# Refining a minibinder against a NarL/FixJ response regulator

A phenylalanine, set between a threonine and a histidine in a short helical stretch, is the landmark of this site. Nearby lie a polar loop and a helix rich in leucine and methionine. The target is a NarL/FixJ-family DNA-binding response regulator from Verrucomicrobiota, and the binder is a 94-residue helical miniprotein.

Target sequence: MKSLSLLLVEDQVMFLDLLQSMLKTIRAIDRVGTACTLGDARDLCVTHDYDLIISDYMLPDGSAHDLIRDVHRLKPDQDFIILSALPVPEGISENGSPRVYWIDKNNTFHSLKDRIDSLFGSRVKGDDLPVSRLTGREREVLQLIGGGFTSKEIAGRLALSVQTIETHRKSIAKKLGMSGAELVSYGTIFFRS

Starting binder: SREEKLELARRTYNFFVEFVEYLSVDEDFARFILDKIADVLDNPDIDIEDDAEEILRDADDFYKALADDDDDNYRAVFRLFKKLLKYIIDRLRQ

Structure prediction before any mutation:
């Protein structure tokens, strides 16, 4: 299983913290380093390898253009995603700077995730398993379903009503896109220990 | 500078909305916390210190009423909700 290591370069600490937290929920992403300046990002790139660098275009100590130039001298295959509030500069084509991809800073999390999927498809595909979207209680219920327990038995084990367990079964089925019968097979396979 | 801070807060909120939807936490809880931040963003001039503590207490009560949900997803959502709310309040007061 391949794990991705990312570096985020963003001077606004709240957005940096949020984006790091969001990216860490993607199971294929193992590490998310952070830097608040281009200088710190450059230093990290000397001592660490990253599969992807995601950077704001403008930072307090310059533009990401300088970071891209310096990193590509050492690691010419380094992929970058650049977040910019401005249109892509005139004269820069989609392929004008190989392995540098521009995303409008006002784009959503889905746009960023879609780009990561496009760049690293096979490495991130398994990380979007619907099971990662279940609550902790829903995972417990699914695990017991896969163990062959009835709703009544699950209710007893978890000290909940049978109605509550049936509600969880419906929510799990909806989130996984499965029938009740498919949940048994899926739970058996996924939680096998 | 204030306008820049508010724009950053709205951008951060938009990412947070999609993050909450991605994690598929309880729909009623998600709507509650997202609406509260949106209300603060839409009304930046309100006196929000006492309102913020009440909002955080109500959200904490809602989170705890989900009972025995020790899910990392809920914890992450609630932690980020608190940080974002306080960030907006602090920036709008300066």
């Amino acid at each position: 299983m391949k794990s991705l290591s990312l570096l985020l370069v963003e001077d606004q600490v709240m957005f940096l913290d949020l984006l790091q937290s969001m990216l860490k929920t993607i199971r294929a992403i193992d590490r998310v380093g952070t830097a608040c300046t281009l200088g710190d990002a450059r230093d990290l790139c000397v001592t660490h390898d990253y599969d992807l660098i995601i950077s704001d275009y403008m930072l307090p100590d310059g533009s990401a253009h300088d970071l891209i130039r310096d990193v590509h001298r050492l690691k010419p295959d380094q992929d970058f995603i650049i977040l910019s509030a401005l249109p892509v500069p005139e004269g820069i084509s989609e392929n004008g700077s190989p392995r540098v991809y521009w995303i409008d800073k006002n784009n959503t999390f889905h746009s960023l995730k879609d780009r990561i999927d496009s760049l690293f498809g096979s490495r991130v595909k398994g990380d979007d398993l619907p099971v990662s979207r279940l609550t902790g209680r829903e995972r417990e219920v699914l695990q017991l379903i896969g163990g062959g327990f009835t709703s009544k038995e699950i209710a007893g084990r978890l000290a909940l009503s049978v109605q509550t367990i049936e509600t969880h079964r419906k929510s799990i089925a909806k989130k996984l896109g499965m029938s009740g019968a498919e949940l048994v097979s899926y739970g058996t396979i996924f939680f096998r220990s | 500078s204030r306008e820049e801070k508010l724009e950053l807060a709205r951008r951060t909120y938009n990412f947070f909305v999609e993050f909450v939807e991605y994690l598929s936490v309880d729909e009623d809880f998600a709507r509650f916390i997202l609406d509260k931040i949106a209300d603060v963003l839409d009304n930046p001039d309100i006196d929000i210190e006492d309102d913020a503590e009440e909002i955080l207490r109500d959200a904490d009560d809602f989170y705890k009423a989900l009972a025995d949900d020790d899910d990392d997803n809920y914890r992450a959502v609630f932690r980020l909700f608190k940080k974002l709310l306080k960030y907006i309040i602090d920036r709008l007061r300066q």

Every structure and binding effect described here is computed, not measured. Replacements are always made in the binder, and each trial is compared with the current lead, the best design so far.

## Trial 1: position 80

Leucine 80, on the binder's fourth helix, packs against the target's Leu18 and Ser21. Changing leucine 80 to serine is predicted to be tolerated, with essentially no change in binding, and the starting design remains the lead.

Serine only grazes the target, but the pose shifts and the binder's Phe15 picks up the target's Leu18, which may offset the lost packing.

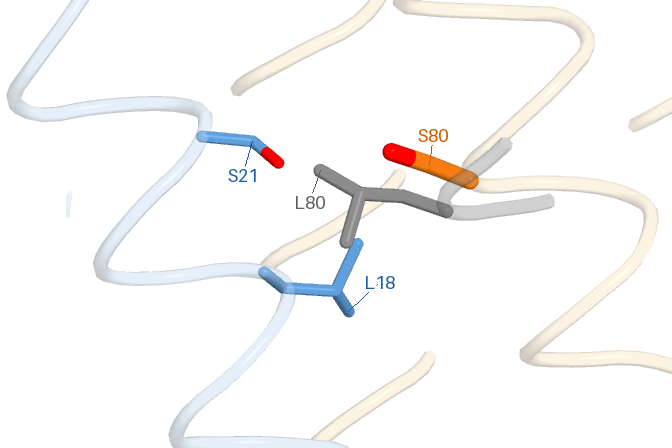
Leucine 80 to serine beside target Leu18 and Ser21, with the old side chain in gray, the new one in orange and target residues in blue. Throughout, dashed lines are the polar contacts of just the one model drawn; only those that persist from model to model count as bonds in the text.

## Trial 2: positions 18 and 66

This trial changes glutamate 18 to glutamine and leucine 66 to histidine. Glu18, on the first helix, hydrogen-bonds to the target's Thr108 and His110 and to the backbone at Phe109 and His110. Leu66, on the third helix, has no steady contact.

Predicted affinity rises, and both replacements enter the lead. Gln18 keeps the packing and backbone bond at the target's Phe109, while His66 merely brushes its Gln163 and Thr164. A neutral amide may be cheaper to bury than a carboxylate, though this trial cannot divide the credit.

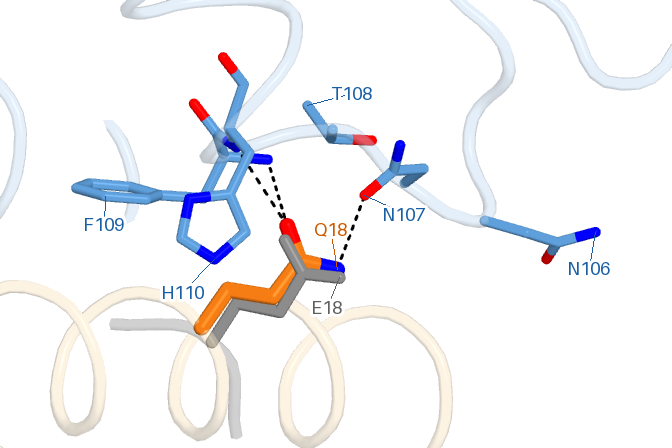
Glutamate 18 to glutamine beside target residues Asn106 through His110.

## Trial 3: positions 11, 12 and 67

The replacements are arginine 11 to glutamine, threonine 12 to serine and alanine 67 to serine. Arg11 lies against the target's Lys105, placing like charges together. Its first-helix neighbor Thr12 and the loop residue Ala67 make only glancing contacts.

The combination is predicted to improve binding and becomes the current lead. Gln11 hydrogen-bonds to the target's Asn106, both serines stay peripheral, and the binder's Arg79 gains a salt bridge to target Asp17. Relief of charge repulsion is a plausible explanation, but no replacement is tested alone.

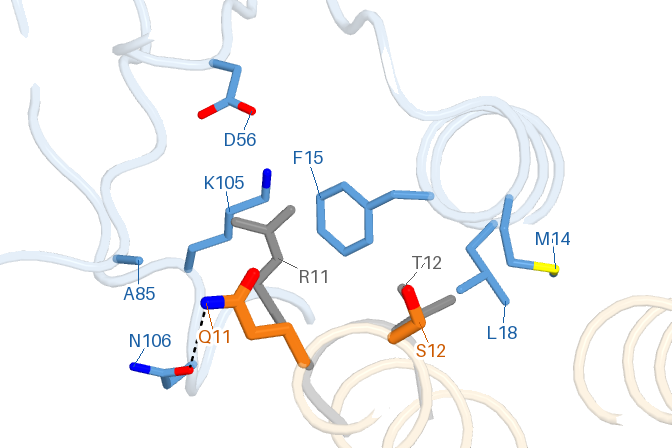
Arginine 11 to glutamine and threonine 12 to serine, with target residues including Met14, Phe15, Leu18, Lys105 and Asn106.

## Trial 4: positions 18 and 87

Here the changes are glutamine 18 to arginine and tyrosine 87 to glutamine. In the current lead, Gln18 hydrogen-bonds to the target's Asn107 and to the backbone at Phe109 and His110. Tyr87, on the fourth helix, covers target Met14.

Predicted affinity falls sharply, and the pair is dropped. No reliable pose emerges, so new contacts cannot be read. Arginine may be too long or too charged for this spot, and losing the ring over Met14 could also hurt.

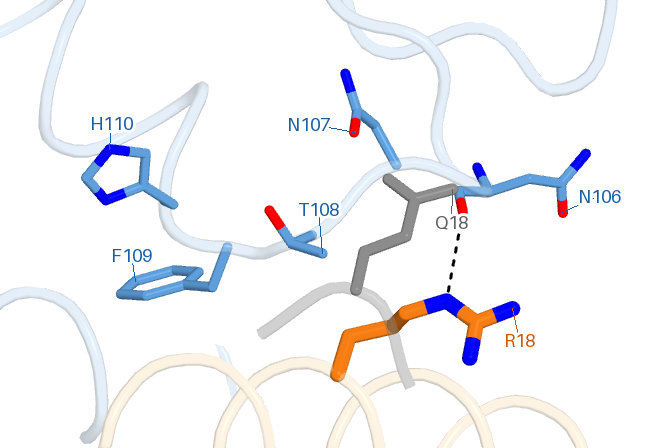
Glutamine 18 to arginine beside target residues Asn106 through His110.

## Trial 5: positions 80 and 84

Two fourth-helix residues change: leucine 80 to isoleucine and leucine 84 to valine. Leu80 rests on the target's Asp17 and Leu18, and Leu84 on its Met14.

These replacements are predicted to be severely damaging, so the lead stands. In a shifted pose, Ile80 packs on target Ser21 instead, and Val84 hardly reaches Met14. Both new side chains branch close to the backbone, which suits helices less well, and valine may simply be too short.

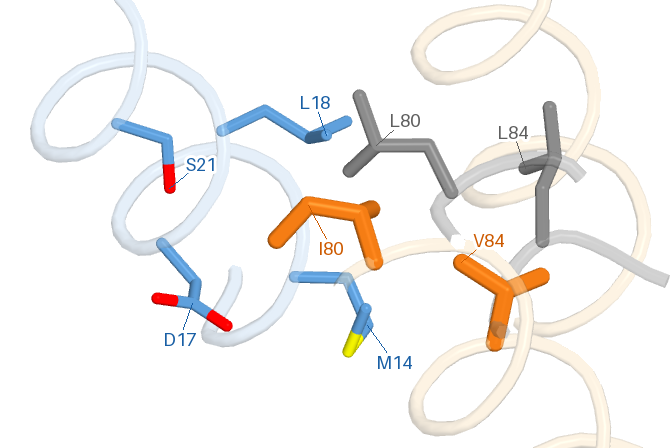
Leucine 80 to isoleucine and leucine 84 to valine, with target Met14, Asp17, Leu18 and Ser21.

## Trial 6: positions 28 and 68

This trial takes aspartate 28 to glutamate and aspartate 68 to asparagine. Asp28, on the second helix, skims the target's Gln163. Asp68, in a loop, forms a salt bridge with target Arg137, hydrogen-bonds to His168 and packs on Leu160.

The pair is predicted to impair binding and is not kept. Glu28 has no lasting contact, Asn68 only brushes the target's Gly136 and Arg137, and the binder's Asp70 loses its own bridge to Arg137. Removing the charge probably loosens this acidic loop from the arginine.

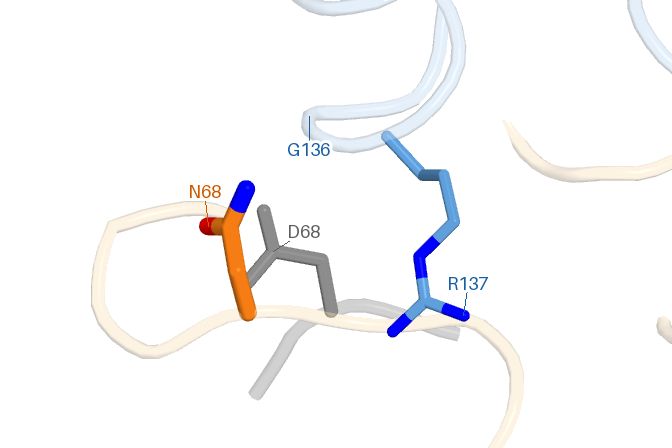
Aspartate 68 to asparagine near target Gly136 and Arg137, with the old binder laid onto the new pose.

## Trial 7: positions 19, 74 and 84

The replacements are phenylalanine 19 to tyrosine, tyrosine 74 to phenylalanine and leucine 84 to glutamine. Phe19, on the first helix, nestles among the target's Ser21, Met22, Thr25 and Phe109. Tyr74, on the fourth, lightly touches target Thr167 and His168, while Leu84 covers Met14.

A large drop in predicted affinity rules this variant out, and its placement is too uncertain to interpret. Adding polar groups at two hydrophobic contacts, positions 19 and 84, is a possible cause.

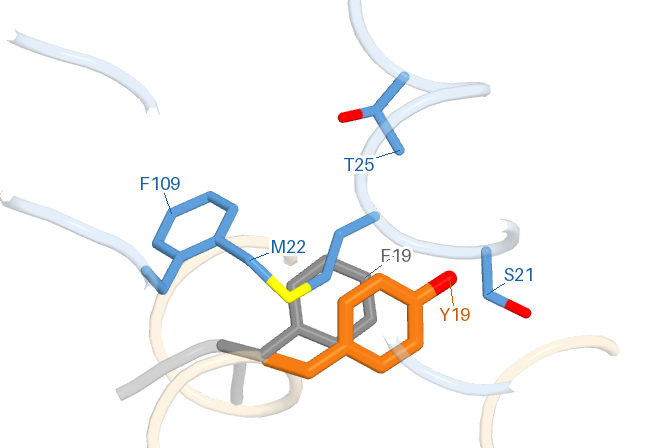
Phenylalanine 19 to tyrosine, with target Ser21, Met22, Thr25 and Phe109.

## Trial 8: positions 14 and 19

Phenylalanine 19 to tyrosine now comes with asparagine 14 to serine. Asn14, also on the first helix, has no steady target contact, whereas Phe19 sits between the target's Met22 helix and Phe109.

Predicted affinity falls, and the lead is unchanged. Tyr19 keeps target Met22 and Phe109 but loses Ser21 and Thr25, while Ser14 grazes Asn106. The added hydroxyl may keep the ring from seating fully. The milder loss here suggests that the other replacements in trial 7 did harm of their own.

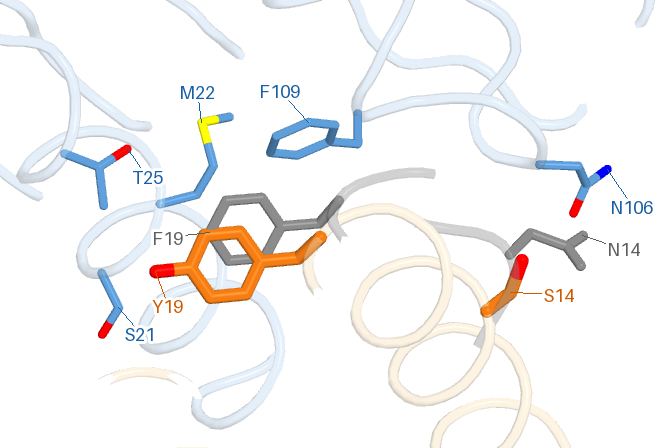
Phenylalanine 19 to tyrosine and asparagine 14 to serine, with target Ser21, Met22, Thr25, Asn106 and Phe109.

## Trial 9: positions 11 and 19

Next come glutamine 11 to tyrosine and phenylalanine 19 to tryptophan. Gln11 hydrogen-bonds to the target's Asn106, and Phe19 holds its place against Met22 and Phe109.

The larger rings are predicted to impair binding, and neither is retained. Both find partners on the target: Tyr11 packs on Phe15 and Lys105 and bonds to Thr108, and Trp19 bonds to Thr25. However, the pose shifts, and the binder's Phe15 and Phe16 both leave target Leu18. The new contacts seem to come at the expense of central packing.

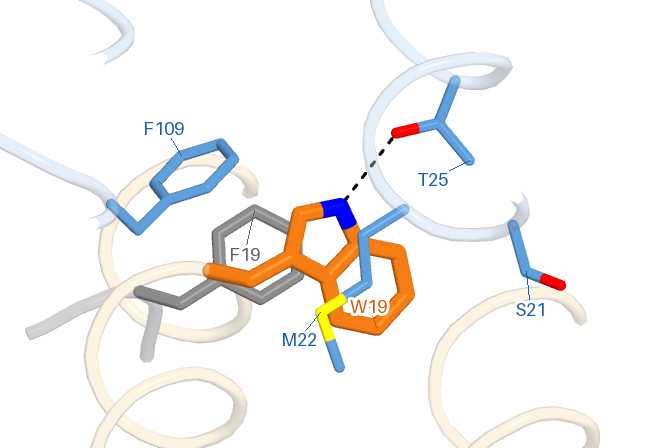
Phenylalanine 19 to tryptophan, with target Ser21, Met22, Thr25 and Phe109.

## Trial 10: positions 16 and 65

The changes are phenylalanine 16 to tyrosine and alanine 65 to glutamate. Phe16, on the first helix, packs on the target's Leu18. Ala65, on the third, just skirts its Ser161 and Thr164.

Together they are predicted to be advantageous, giving a new lead. Tyr16 still packs on target Leu18, and Glu65 has no steady contact. The binder's Gln18 trades its bond to target Asn107 for one to the Lys105 backbone. These contacts do not clearly explain the gain.

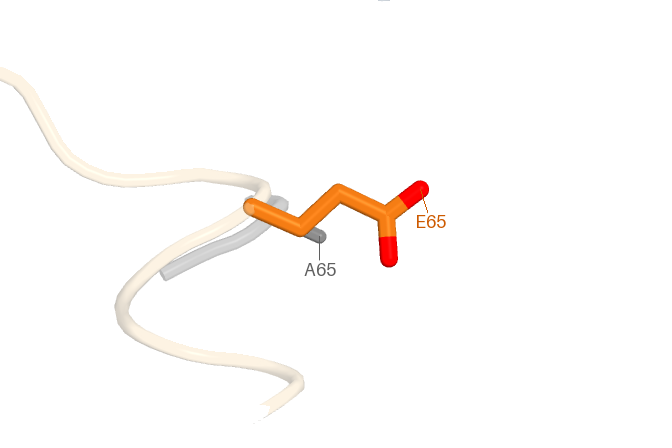
Alanine 65 to glutamate, with the old binder laid onto the new pose and no target residue close enough to draw.

## Trial 11: positions 19 and 80

This trial pairs phenylalanine 19 to tyrosine with leucine 80 to phenylalanine. Phe19 now touches the target's Leu18, Ser21, Met22 and Phe109, and Leu80 its Asp17 and Leu18.

Binding is predicted to be greatly impaired, so both are discarded. There is no dependable pose to inspect, but enlarging two side chains that meet at target Leu18 could overcrowd the interface.

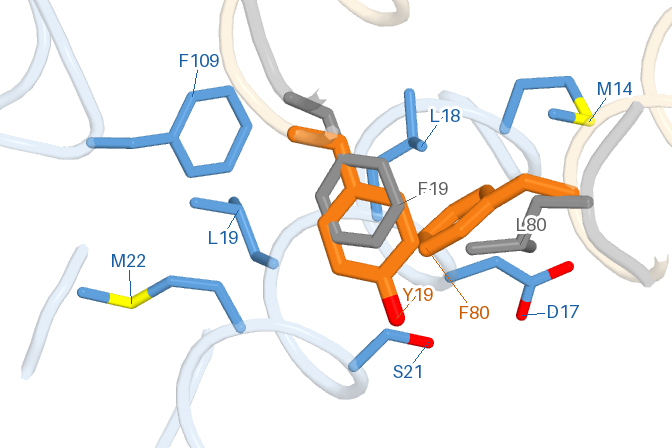
Phenylalanine 19 to tyrosine and leucine 80 to phenylalanine, laid onto the earlier design's pose, with target residues including Asp17, Leu18, Ser21, Met22 and Phe109.

## Trial 12: position 80

The sole replacement is leucine 80 to methionine, at the contact with the target's Asp17 and Leu18. Predicted affinity rises, and Met80 joins the lead.

Methionine keeps both contacts and also reaches target Ser21. Its flexible, unbranched chain probably follows this surface better than leucine does. Since serine was tolerated earlier, the position seems to offer extra packing without being an essential anchor.

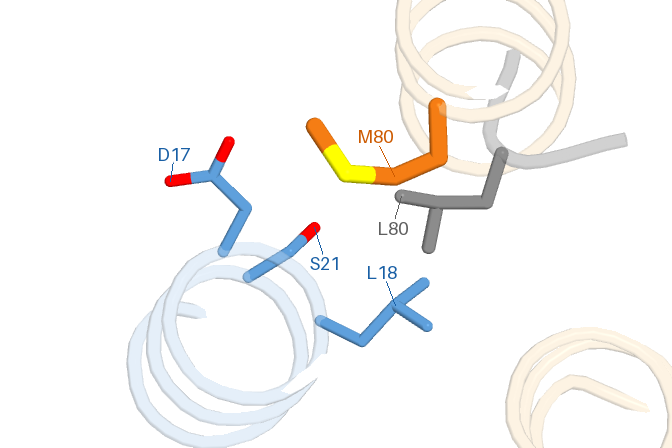
Leucine 80 to methionine, with target Asp17, Leu18 and Ser21.

## Trial 13: position 18

Changing glutamine 18 to glutamate restores the starting residue. In the current lead, Gln18 hydrogen-bonds to the target's backbone at Lys105 and Thr108 and packs on Asn106 and Phe109.

This single replacement is predicted to be highly damaging and is rejected. Glu18 bonds to the target's backbone at Thr108 and Phe109 but loses Lys105. Glutamine can both donate and accept hydrogen bonds, whereas glutamate only accepts them and is costly to strip of water. Either difference could explain the preference.

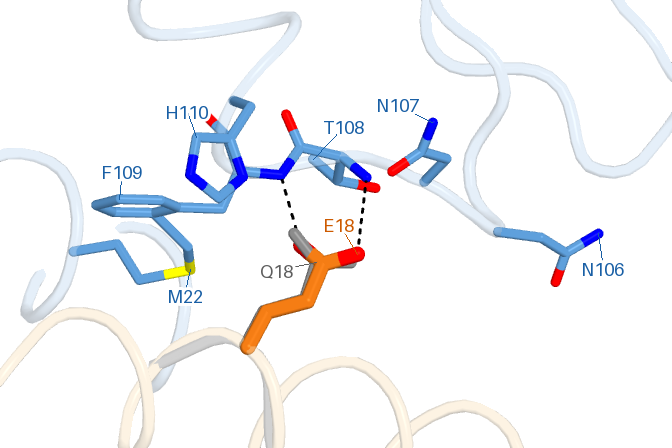
Glutamine 18 to glutamate near target Met22 and Asn106 through His110, with the old binder laid onto the new pose.

## Trial 14: positions 18 and 27

Glutamine 18 to glutamate is now combined with glutamate 27 to glutamine, preserving the binder's net charge. Gln18 bonds to the target's backbone at Lys105 and Thr108, while Glu27, on the second helix, has no steady contact.

Predicted affinity falls steeply, leaving the lead in place. In a shifted pose, Glu18 bonds to target His110 and the backbone from Thr108 to His110, and Gln27 stays uninvolved. The penalty therefore looks local to position 18, and added hydrogen bonds do not make up for it.

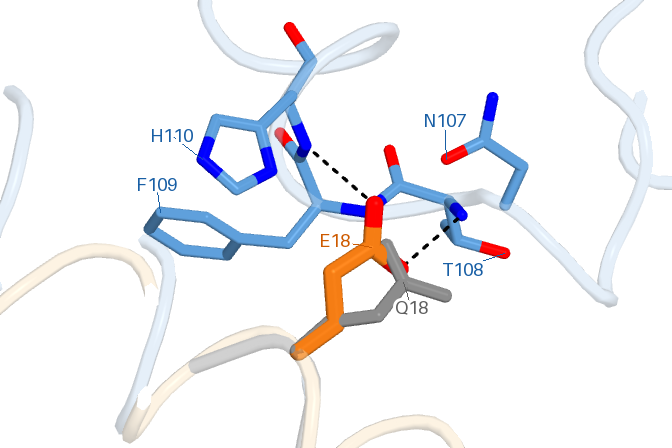
Glutamine 18 to glutamate near target Asn107 through His110, with the old binder laid onto the new pose.

## Trial 15: positions 18 and 19

The replacements are glutamine 18 to valine and phenylalanine 19 to isoleucine. Both old residues pack on the target's Phe109, with Gln18 also bonding to nearby backbone and Phe19 reaching Leu18, Ser21 and Met22.

The pair is predicted to impair binding severely and is set aside, with no trustworthy pose. Valine's side chain cannot hydrogen-bond and isoleucine lacks a broad ring, so the grip around target Phe109 may fail on both sides.

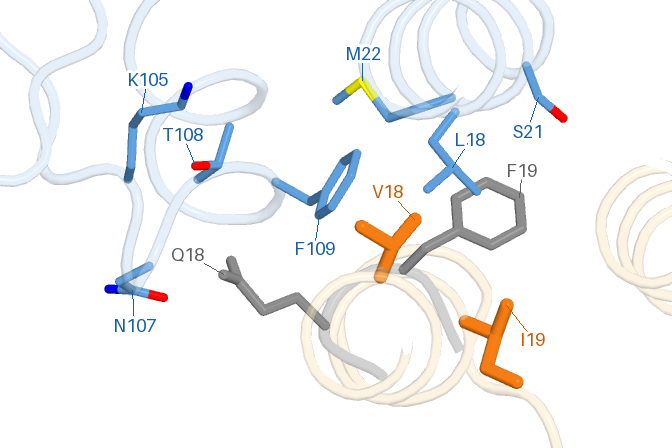
Glutamine 18 to valine and phenylalanine 19 to isoleucine, laid onto the earlier design's pose, with target residues including Leu18, Met22, Lys105, Thr108 and Phe109.

## Trial 16: positions 15, 76 and 93

This trial changes phenylalanine 15 to asparagine, alanine 76 to arginine and arginine 93 to alanine. The binder's Phe15, on the first helix, packs among the target's Phe15, Leu18, Leu19, Thr108 and Phe109. On the fourth helix, Ala76 grazes target Ser21, and Arg93 has no steady contact.

Predicted affinity falls drastically, and none is kept. The binder cannot be placed with confidence. Putting a small polar residue into the hydrophobic center is the likeliest cause, although a bulky Arg76 could contribute.

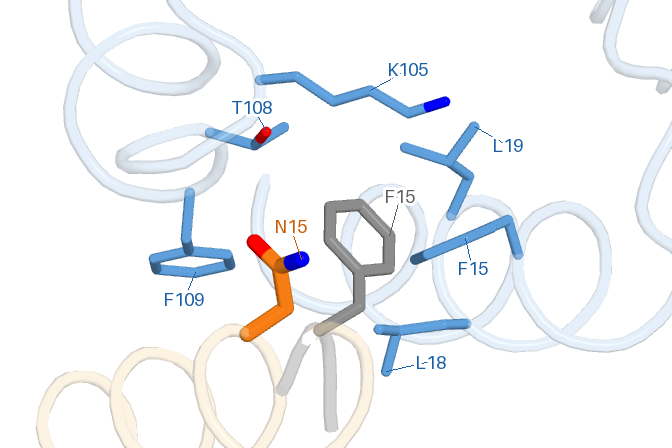
Phenylalanine 15 to asparagine, with target Phe15, Leu18, Leu19, Lys105, Thr108 and Phe109.

## The final design

The best design is the lead from trial 12. It carries Gln11, Ser12, Tyr16, Gln18, Glu65, His66, Ser67 and Met80, and is predicted to bind far better than the start, with a confidently modelled interface.

Final binder: SREEKLELARQSYNFYVQFVEYLSVDEDFARFILDKIADVLDNPDIDIEDDAEEILRDADDFYKEHSDDDDDNYRAVFRMFKKLLKYIIDRLRQ

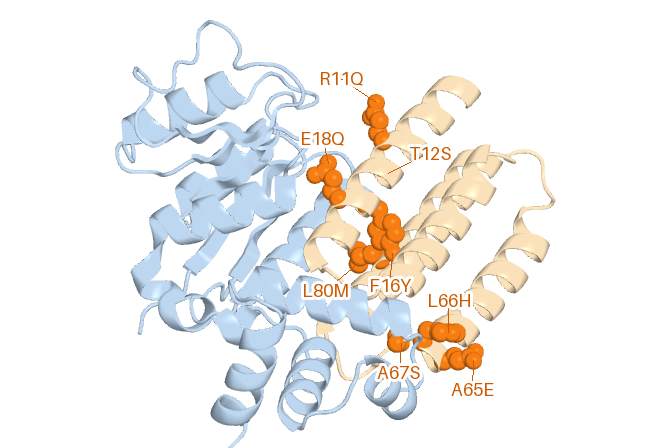
The final complex, with the target in pale blue, the binder in pale orange and side chains that differ from the start as orange spheres.

## What this target wants

The predictions favor a hydrophobic center, with the binder's Phe15 and Phe19 against the target's Leu18 and Phe109, and Tyr16 and Tyr22 alongside. Every variant that alters position 15 or 19 has lower predicted affinity, though each also carries other replacements. The clearest single preference is at binder position 18, where neutral glutamine meets the target's backbone and glutamate is strongly disfavored.

On the fourth helix, the predictions favor flexible methionine at position 80, with Leu84 and Tyr87 covering target Met14 and Lys83 pairing with target Asp17. At the edges, they lean toward a neutral residue at binder position 11, near target Lys105, and an aspartate at 68, near target Arg137.

The changes to avoid, on this computed evidence, are a charge at position 18, added bulk or polarity at 19, loss of the ring at 15, and shorter or polar side chains over the target's Met14.